Side-chain replacements in a minibinder against ribosomal protein uL24

The target was bacterial large ribosomal subunit protein uL24.

Target sequence: MRIKKGDTVLVIAGKNKGTKGDVLVAFPKDGKVLVSGVNVVTKHVKKTAEAAGQKIQKELPIDVSNVMLLDGEGKVSRVKYSENEKGKKVRVFTTTQKEVVENFKKA

Starting minibinder sequence: GGESEDELEERAERLFLRFFEAMDDPEENKELAKELLEALEELGDKEIFESYAEYVIEVLGEDIEKEFNEVYRRVFQ

Structure prediction before any mutation:
């Protein structure tokens, strides 16, 4: 799966078509992504069996085929793999030919 | 475990996605969160751990946060 946490995407299909957001979590084995502000539902949550339920709003995963990456200029782009000068495999926007900045690396 | 890294990652994804389906069942959610924490500990991937923990703690609160933080310190400190 080419889409990773931290990518900025546009929803291109489904009820959320036209919405932009950042990828919060990627599920490469299931072909799904969580996108901030996309597919937001109200869920009833109980923290204990005895507690009254409460409603929260959370994003639900969507199929990765429903999104496309946005490049650094805000345009829809595909990506291709290339190697950087260190021999590391990186993603490159097909529109700008620039490396996709990976925003999900955290200590 | 005898699971490969790919198998562990897949199981963690499946447990996390099931967690979304069980939000209104606190006993199932708690059980899933603990199973997920075990899979994440065995996987040892810091970025995946942090991503899933953030969502689980937001939903379940302080009780599960202590367990996640103890594992995090043990594995990634």

All structures were modeled, and every effect on binding is a prediction rather than a measurement.

The first trial made the replacement V59→I in the binder's third helix, and predicted affinity was essentially unchanged. The valine had only grazed target V45, K47 and I56, whereas the longer isoleucine rested against I56. This added nonpolar contact brought no evident benefit, and the starting design remained the running best.

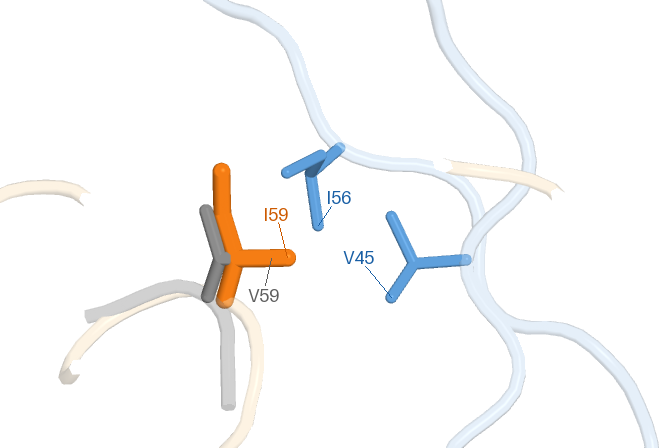
V59→I beside target V45 and I56, with the old side chain gray, the new one orange and target residues blue. Dashes in these pictures mark polar contacts in a single prediction; the text follows the consensus of the predictions, so the two can differ.

The second trial combined F20→L in the first helix with S51→A and Y55→A in the third, and the variant was predicted to bind far worse. Binder F20 had lain against target L34 and L60, S51 had hydrogen-bonded to target K5, and Y55 had met target L34 and K58. No reliable complex emerged afterward. Removing both aromatic rings and the serine hydroxyl may have stripped away too much interface, although the effects could not be separated. The variant was discarded.

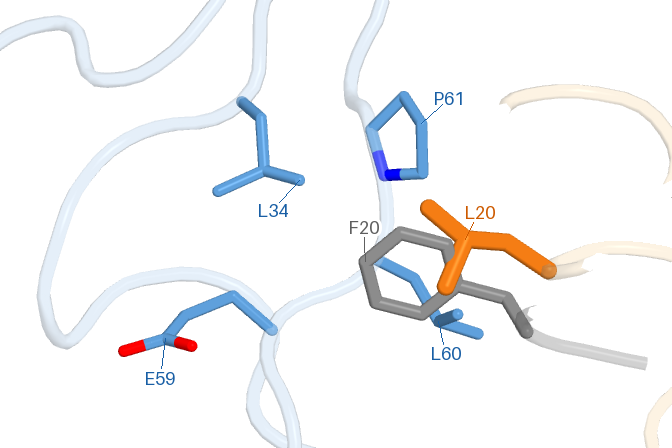
F20→L with target L34, E59, L60 and P61.

With F20→M alone, in the third trial, predicted affinity increased. The phenylalanine had touched target L34 and L60; the methionine kept L34 and reached P61, while binder P26 gained contact with target V45. A flexible, unbranched side chain may fit this hydrophobic patch more readily than a rigid ring. This design became the running best.

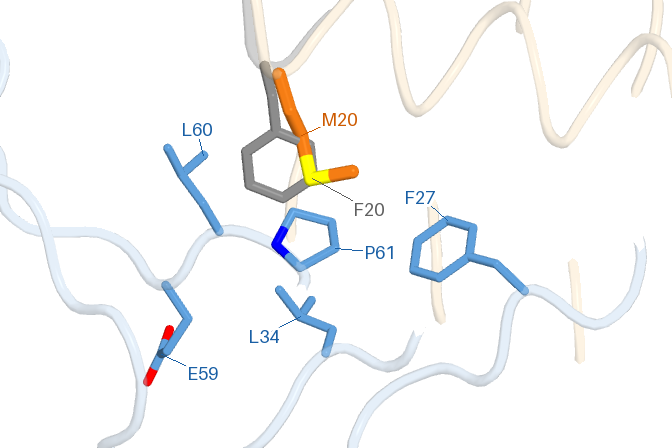
F20→M with target F27, L34, E59, L60 and P61.

The fourth trial placed P26→D in the second helix, with a neutral predicted effect. The proline had sat against target V45, K46 and T48, but the aspartate merely brushed K46. Binder M23 lost contact with target K58 as binder E58 gained it. The proline's packing thus appeared dispensable, though the replacement was not kept.

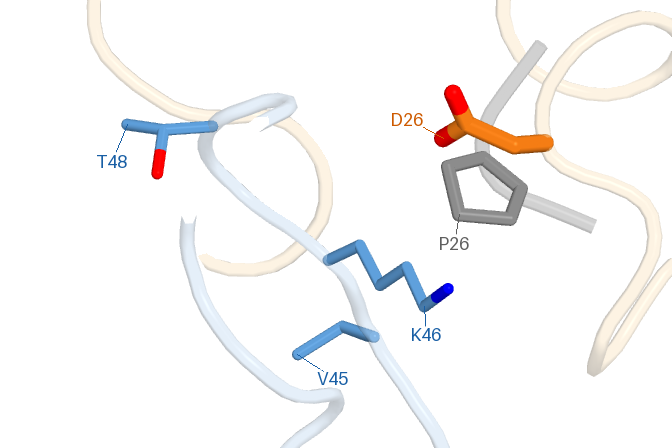
P26→D with target V45, K46 and T48.

In the fifth trial, P26→D was joined by Y55→V and K66→R, and predicted affinity decreased. Binder D26 now formed a salt bridge with target K43, which also accepted new partners in hydrogen bonds, binder M23 and N29. However, the tyrosine had touched target L34 and K58 and hydrogen-bonded to the backbone of target E59, and the valine retained only K58. Position 66, in the fourth helix, stayed clear of the target. The new polar contacts may not have offset the losses in this combination, which was rejected.

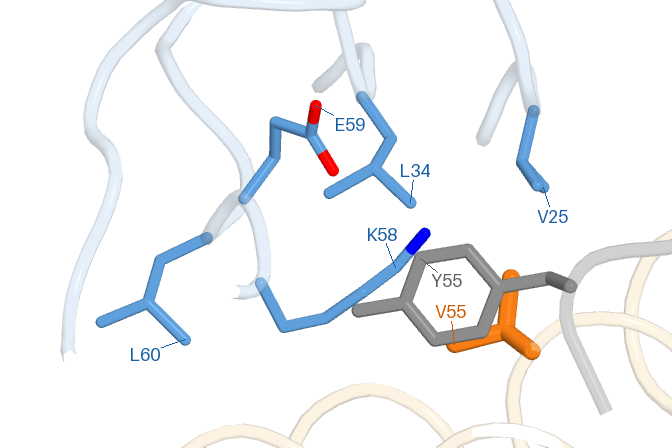
Y55→V with target V25, L34, K58, E59 and L60.

The sixth trial, M23→L in the loop after the first helix, left predicted affinity about the same. The methionine had spanned target K43, I56 and K58, while the shorter, branched leucine reached only K43. Binder L17 also lost contact with target P61. These losses carried no clear computed cost, and the running best stood.

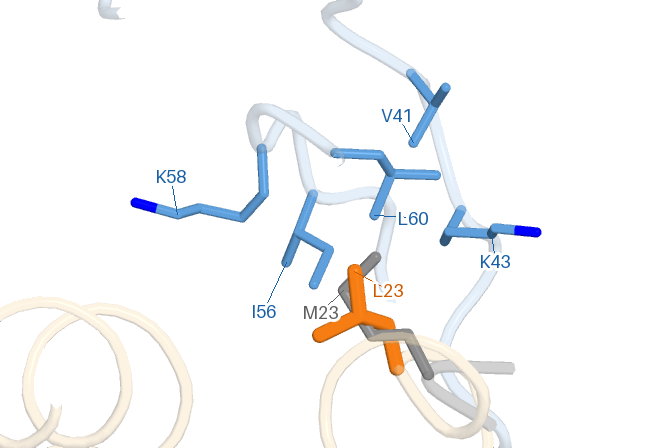
M23→L with target V41, K43, I56, K58 and L60.

V59→E, in the seventh trial, was computed to be neither favorable nor unfavorable. The glutamate preserved the valine's contact with target K58 and added a salt bridge to it. Meanwhile, binder Y55 lost its contact with that lysine and its hydrogen bond to target E59, and binder M23 left target K43. The gain and losses may have canceled, and the valine was retained.

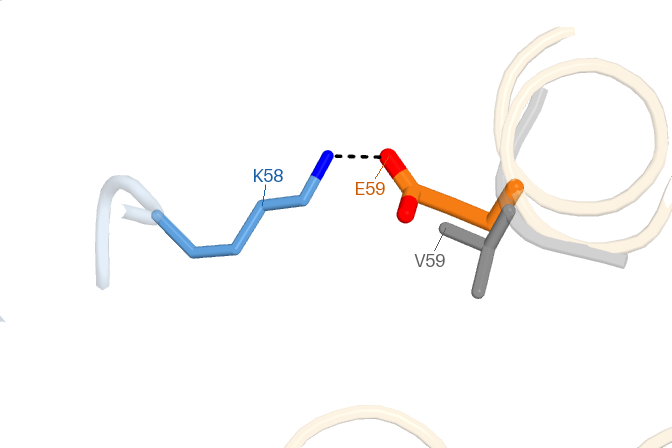
V59→E near target K58, with the old binder superimposed on the new pose.

The eighth trial paired R14→L in the first helix with D24→N in the following loop, and predicted affinity was much lower. Binder R14 had been in marginal contact with target D30, and binder D24 with target H44, V45 and K46; neither new residue held a consistent contact. Such faint interactions do not readily explain so large a change, although each replacement removed a charge complementary to the nearby target surface. Neither was carried forward.

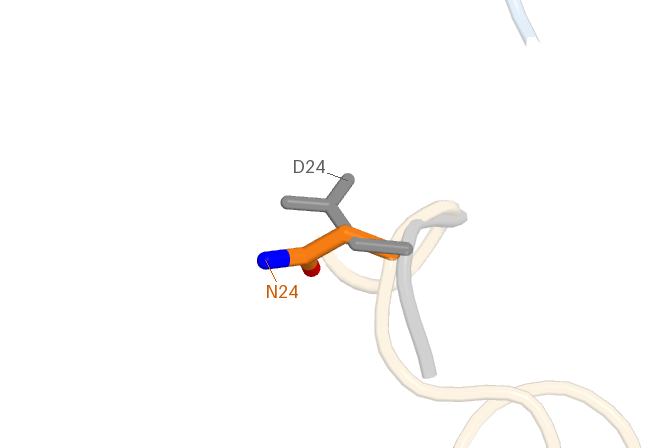
D24→N, with the old binder superimposed on the new pose and no target residue near enough to draw.

For E47→Q in the third helix, the ninth trial, the predicted effect was negative. The glutamate had made no lasting contact, and the glutamine only skimmed target K5, so direct contacts offered little explanation. Neutralizing the acid may have weakened a longer-range attraction to this lysine-rich target. The replacement was dropped.

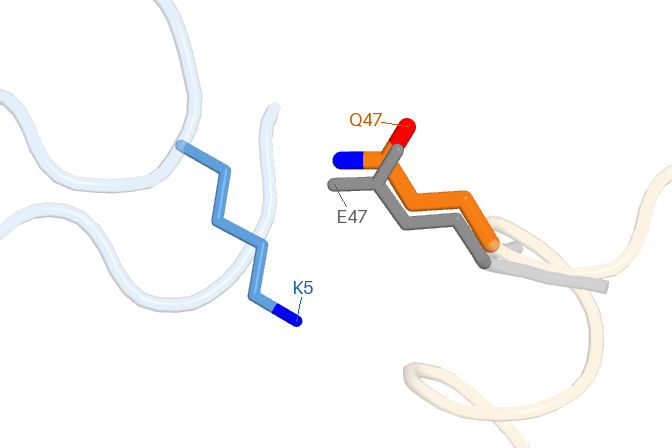
E47→Q with target K5.

The tenth trial introduced E13→Q in the first helix, which was computed to be unfavorable. The glutamate had rested against target F27 and K29 and hydrogen-bonded to the backbone of target K29 and D30, despite the like charge on D30. The glutamine kept only the F27 contact. A carboxylate accepts hydrogen bonds from backbone NH groups more strongly than an amide does, which probably outweighed the repulsion. The running best kept E13.

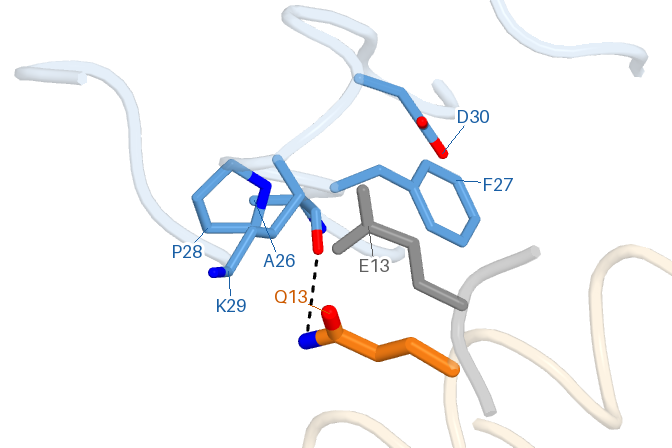
E13→Q with target A26, F27, P28, K29 and D30.

The eleventh trial brought together D6→N, D24→H and D63→V, and this variant was predicted to bind worse. Binder position 6 lost its light contact with target K29, H24 remained at the fringe of target H44 and K46, and position 63 was outside the interface throughout. Contacts from binder L17 to target P61 and binder P26 to target V45 also disappeared. Losing three negative charges against a basic target was a plausible cause, and the variant was set aside.

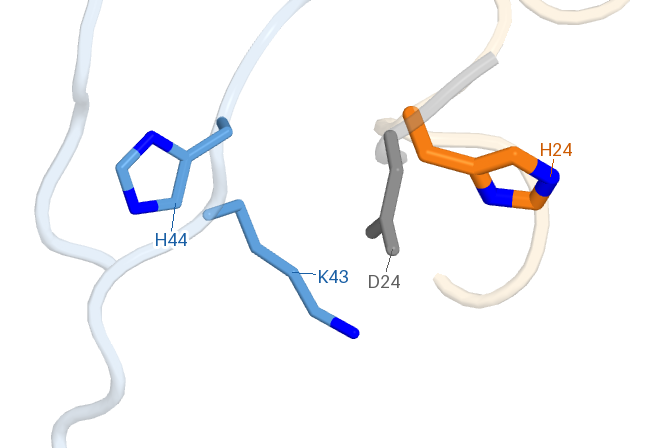
D24→H with target K43 and H44.

With E13→L, R14→E and D63→E in the twelfth trial, predicted affinity fell sharply. The complex could no longer be modeled with confidence. A leucine side chain cannot make the hydrogen bonds that binder E13 formed with the target backbone, and E14 would place an acid near target D30. Either could have contributed, while position 63 had not been touching the target. The running best was unchanged.

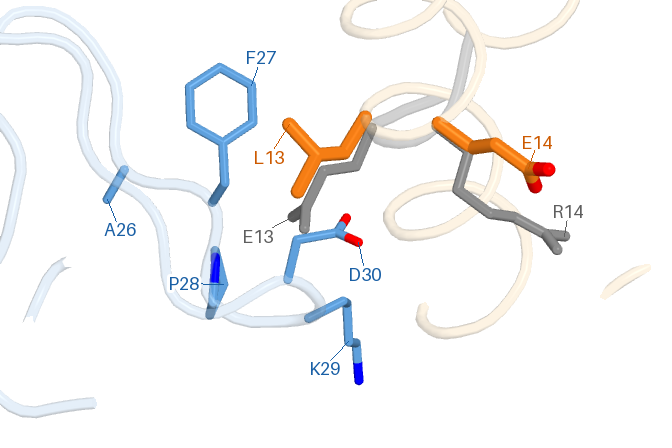
E13→L and R14→E with target A26, F27, P28, K29 and D30, the variant superimposed on the earlier design's pose.

In the thirteenth trial, E9→Q in the first helix gave higher predicted affinity. The glutamate had only glanced off target P28, whereas the glutamine settled against target K29, as did binder D6. A neutral amide may be easier to accommodate beside this loop than a carboxylate without a salt-bridge partner. The variant became the running best.

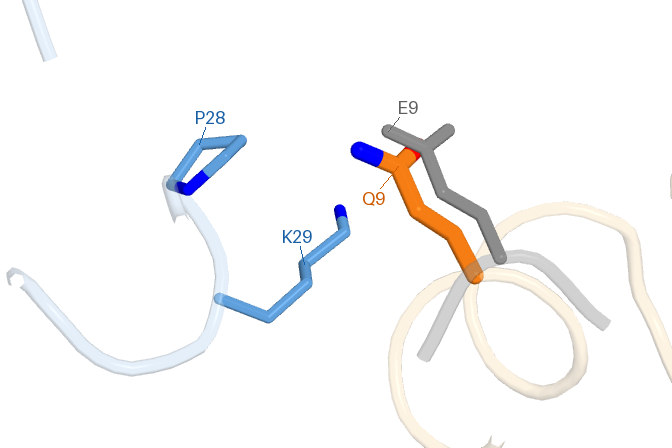
E9→Q with target P28 and K29.

The fourteenth trial combined E10→R, Y55→V and E62→P, and the predicted effect was positive. Binder R10 maintained the glutamate's contact with target K29 and added a hydrogen bond to its backbone. V55 gave up the tyrosine's hydrogen bond to target E59 and only lightly touched target V25, L34 and K58, while position 62, in the fourth helix, remained away from the target. Binder M20 shifted from target F27 and P61 toward L34 and L60, and binder Y52 gained contact with target F27. No single replacement could be credited, but Y55→V, also present in the fifth trial, was evidently tolerable in this setting. All three entered the running best.

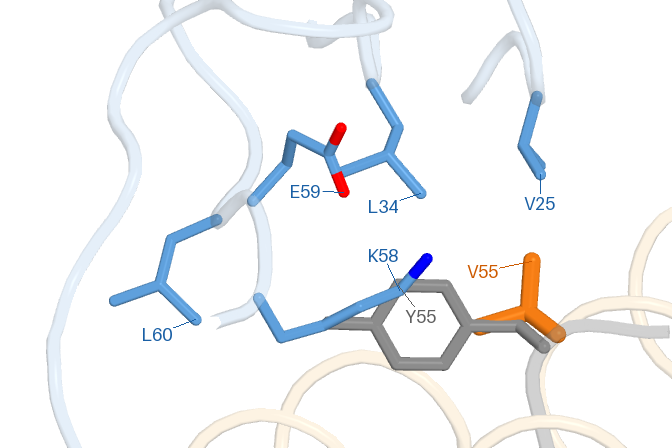
Y55→V with target V25, L34, K58, E59 and L60.

G2→P and V59→I were made together in the fifteenth trial, and the design was predicted to bind better. Position 2, in the N-terminal loop, touched the target neither before nor after. Binder V59 had by now lost regular contact, and the isoleucine reached target K58. Its extra length may have mattered more here than in the first trial, though a contribution from the stiffer proline could not be excluded. This became the running best.

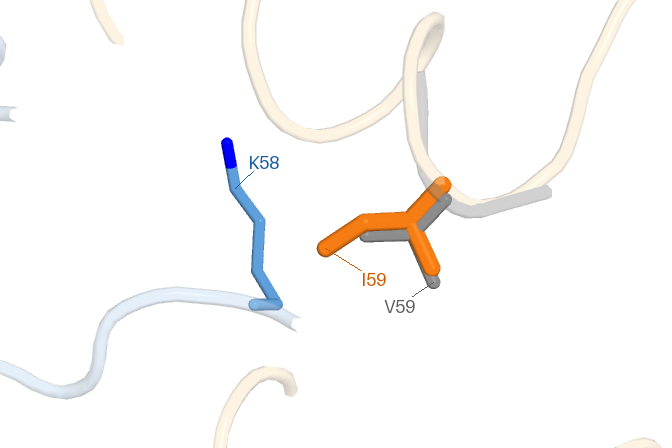
V59→I with target K58.

The sixteenth trial, E42→A in the second helix, produced no appreciable change in predicted affinity. Neither side chain engaged the target, suggesting that not every acidic residue on the binder mattered. The replacement was not adopted.

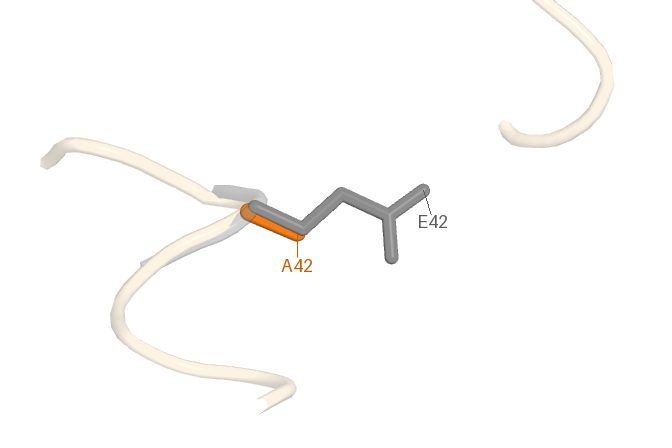
E42→A, with no target residue near enough to draw.

The seventeenth trial made E13→I, M23→L and S51→K, a combination computed to be strongly unfavorable. It yielded no dependable binding pose. Isoleucine could not reproduce the hydrogen bonds from binder E13 to the target backbone, and K51 would put a positive charge where the serine had touched target K5. These were likelier causes than M23→L, which had been neutral alone in an earlier design. The variant was rejected.

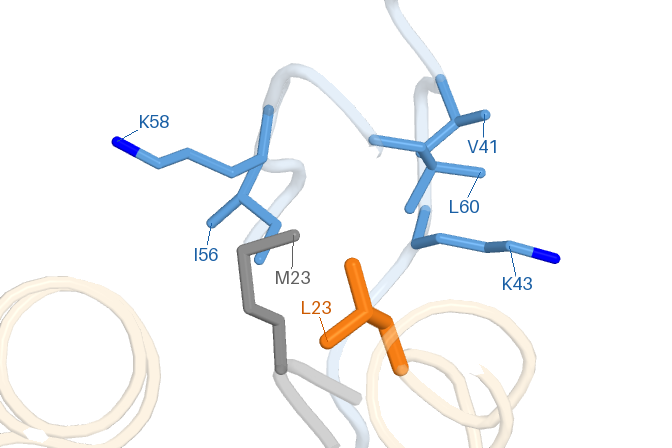
M23→L with target V41, K43, I56, K58 and L60.

The best design overall was that of the fifteenth trial, carrying G2→P, E9→Q, E10→R, F20→M, Y55→V, V59→I and E62→P. Its interface was modeled with confidence, and its predicted affinity was far higher than that of the starting design.

Final minibinder sequence: GPESEDELQRRAERLFLRFMEAMDDPEENKELAKELLEALEELGDKEIFESYAEVVIEILGPDIEKEFNEVYRRVFQ

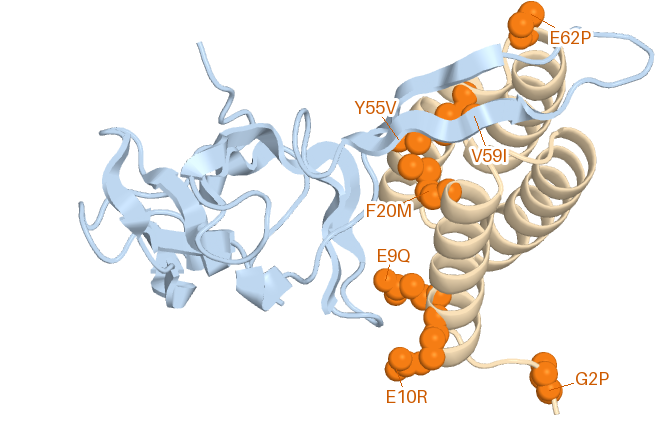
The final complex, with the target pale blue, the binder pale orange and side chains that differ from the start as orange spheres.

Taken together, the predictions favored a binder that held the target's F27–D30 segment with its first helix. Glutamate at binder position 13 supplied hydrogen bonds to the target backbone, and every variant lacking it was predicted to bind worse. Neutral glutamine was preferred over glutamate at position 9. Binder D6 and R14 formed salt bridges with target K29 and D30, respectively, and R10 hydrogen-bonded to the K29 backbone, although none of these three was tested alone.

Beside this segment, nonpolar and aromatic side chains at binder positions 16, 17, 20, 52 and 55 covered target V25, F27, L34, L60 and P61, with methionine favored over phenylalanine at position 20. Binder positions 23, 26 and 59 were more tolerant. Around the edge, binder D25, E54 and E58 paired with target K46, K5 and K58, respectively, and the predictions favored keeping the binder's E47 acidic. They argued most clearly against replacing binder E13. With less certainty, since the replacements came in groups, they also argued against losing the charges at binder positions 14 and 24, placing a lysine opposite target K5, or shrinking several interface side chains at once.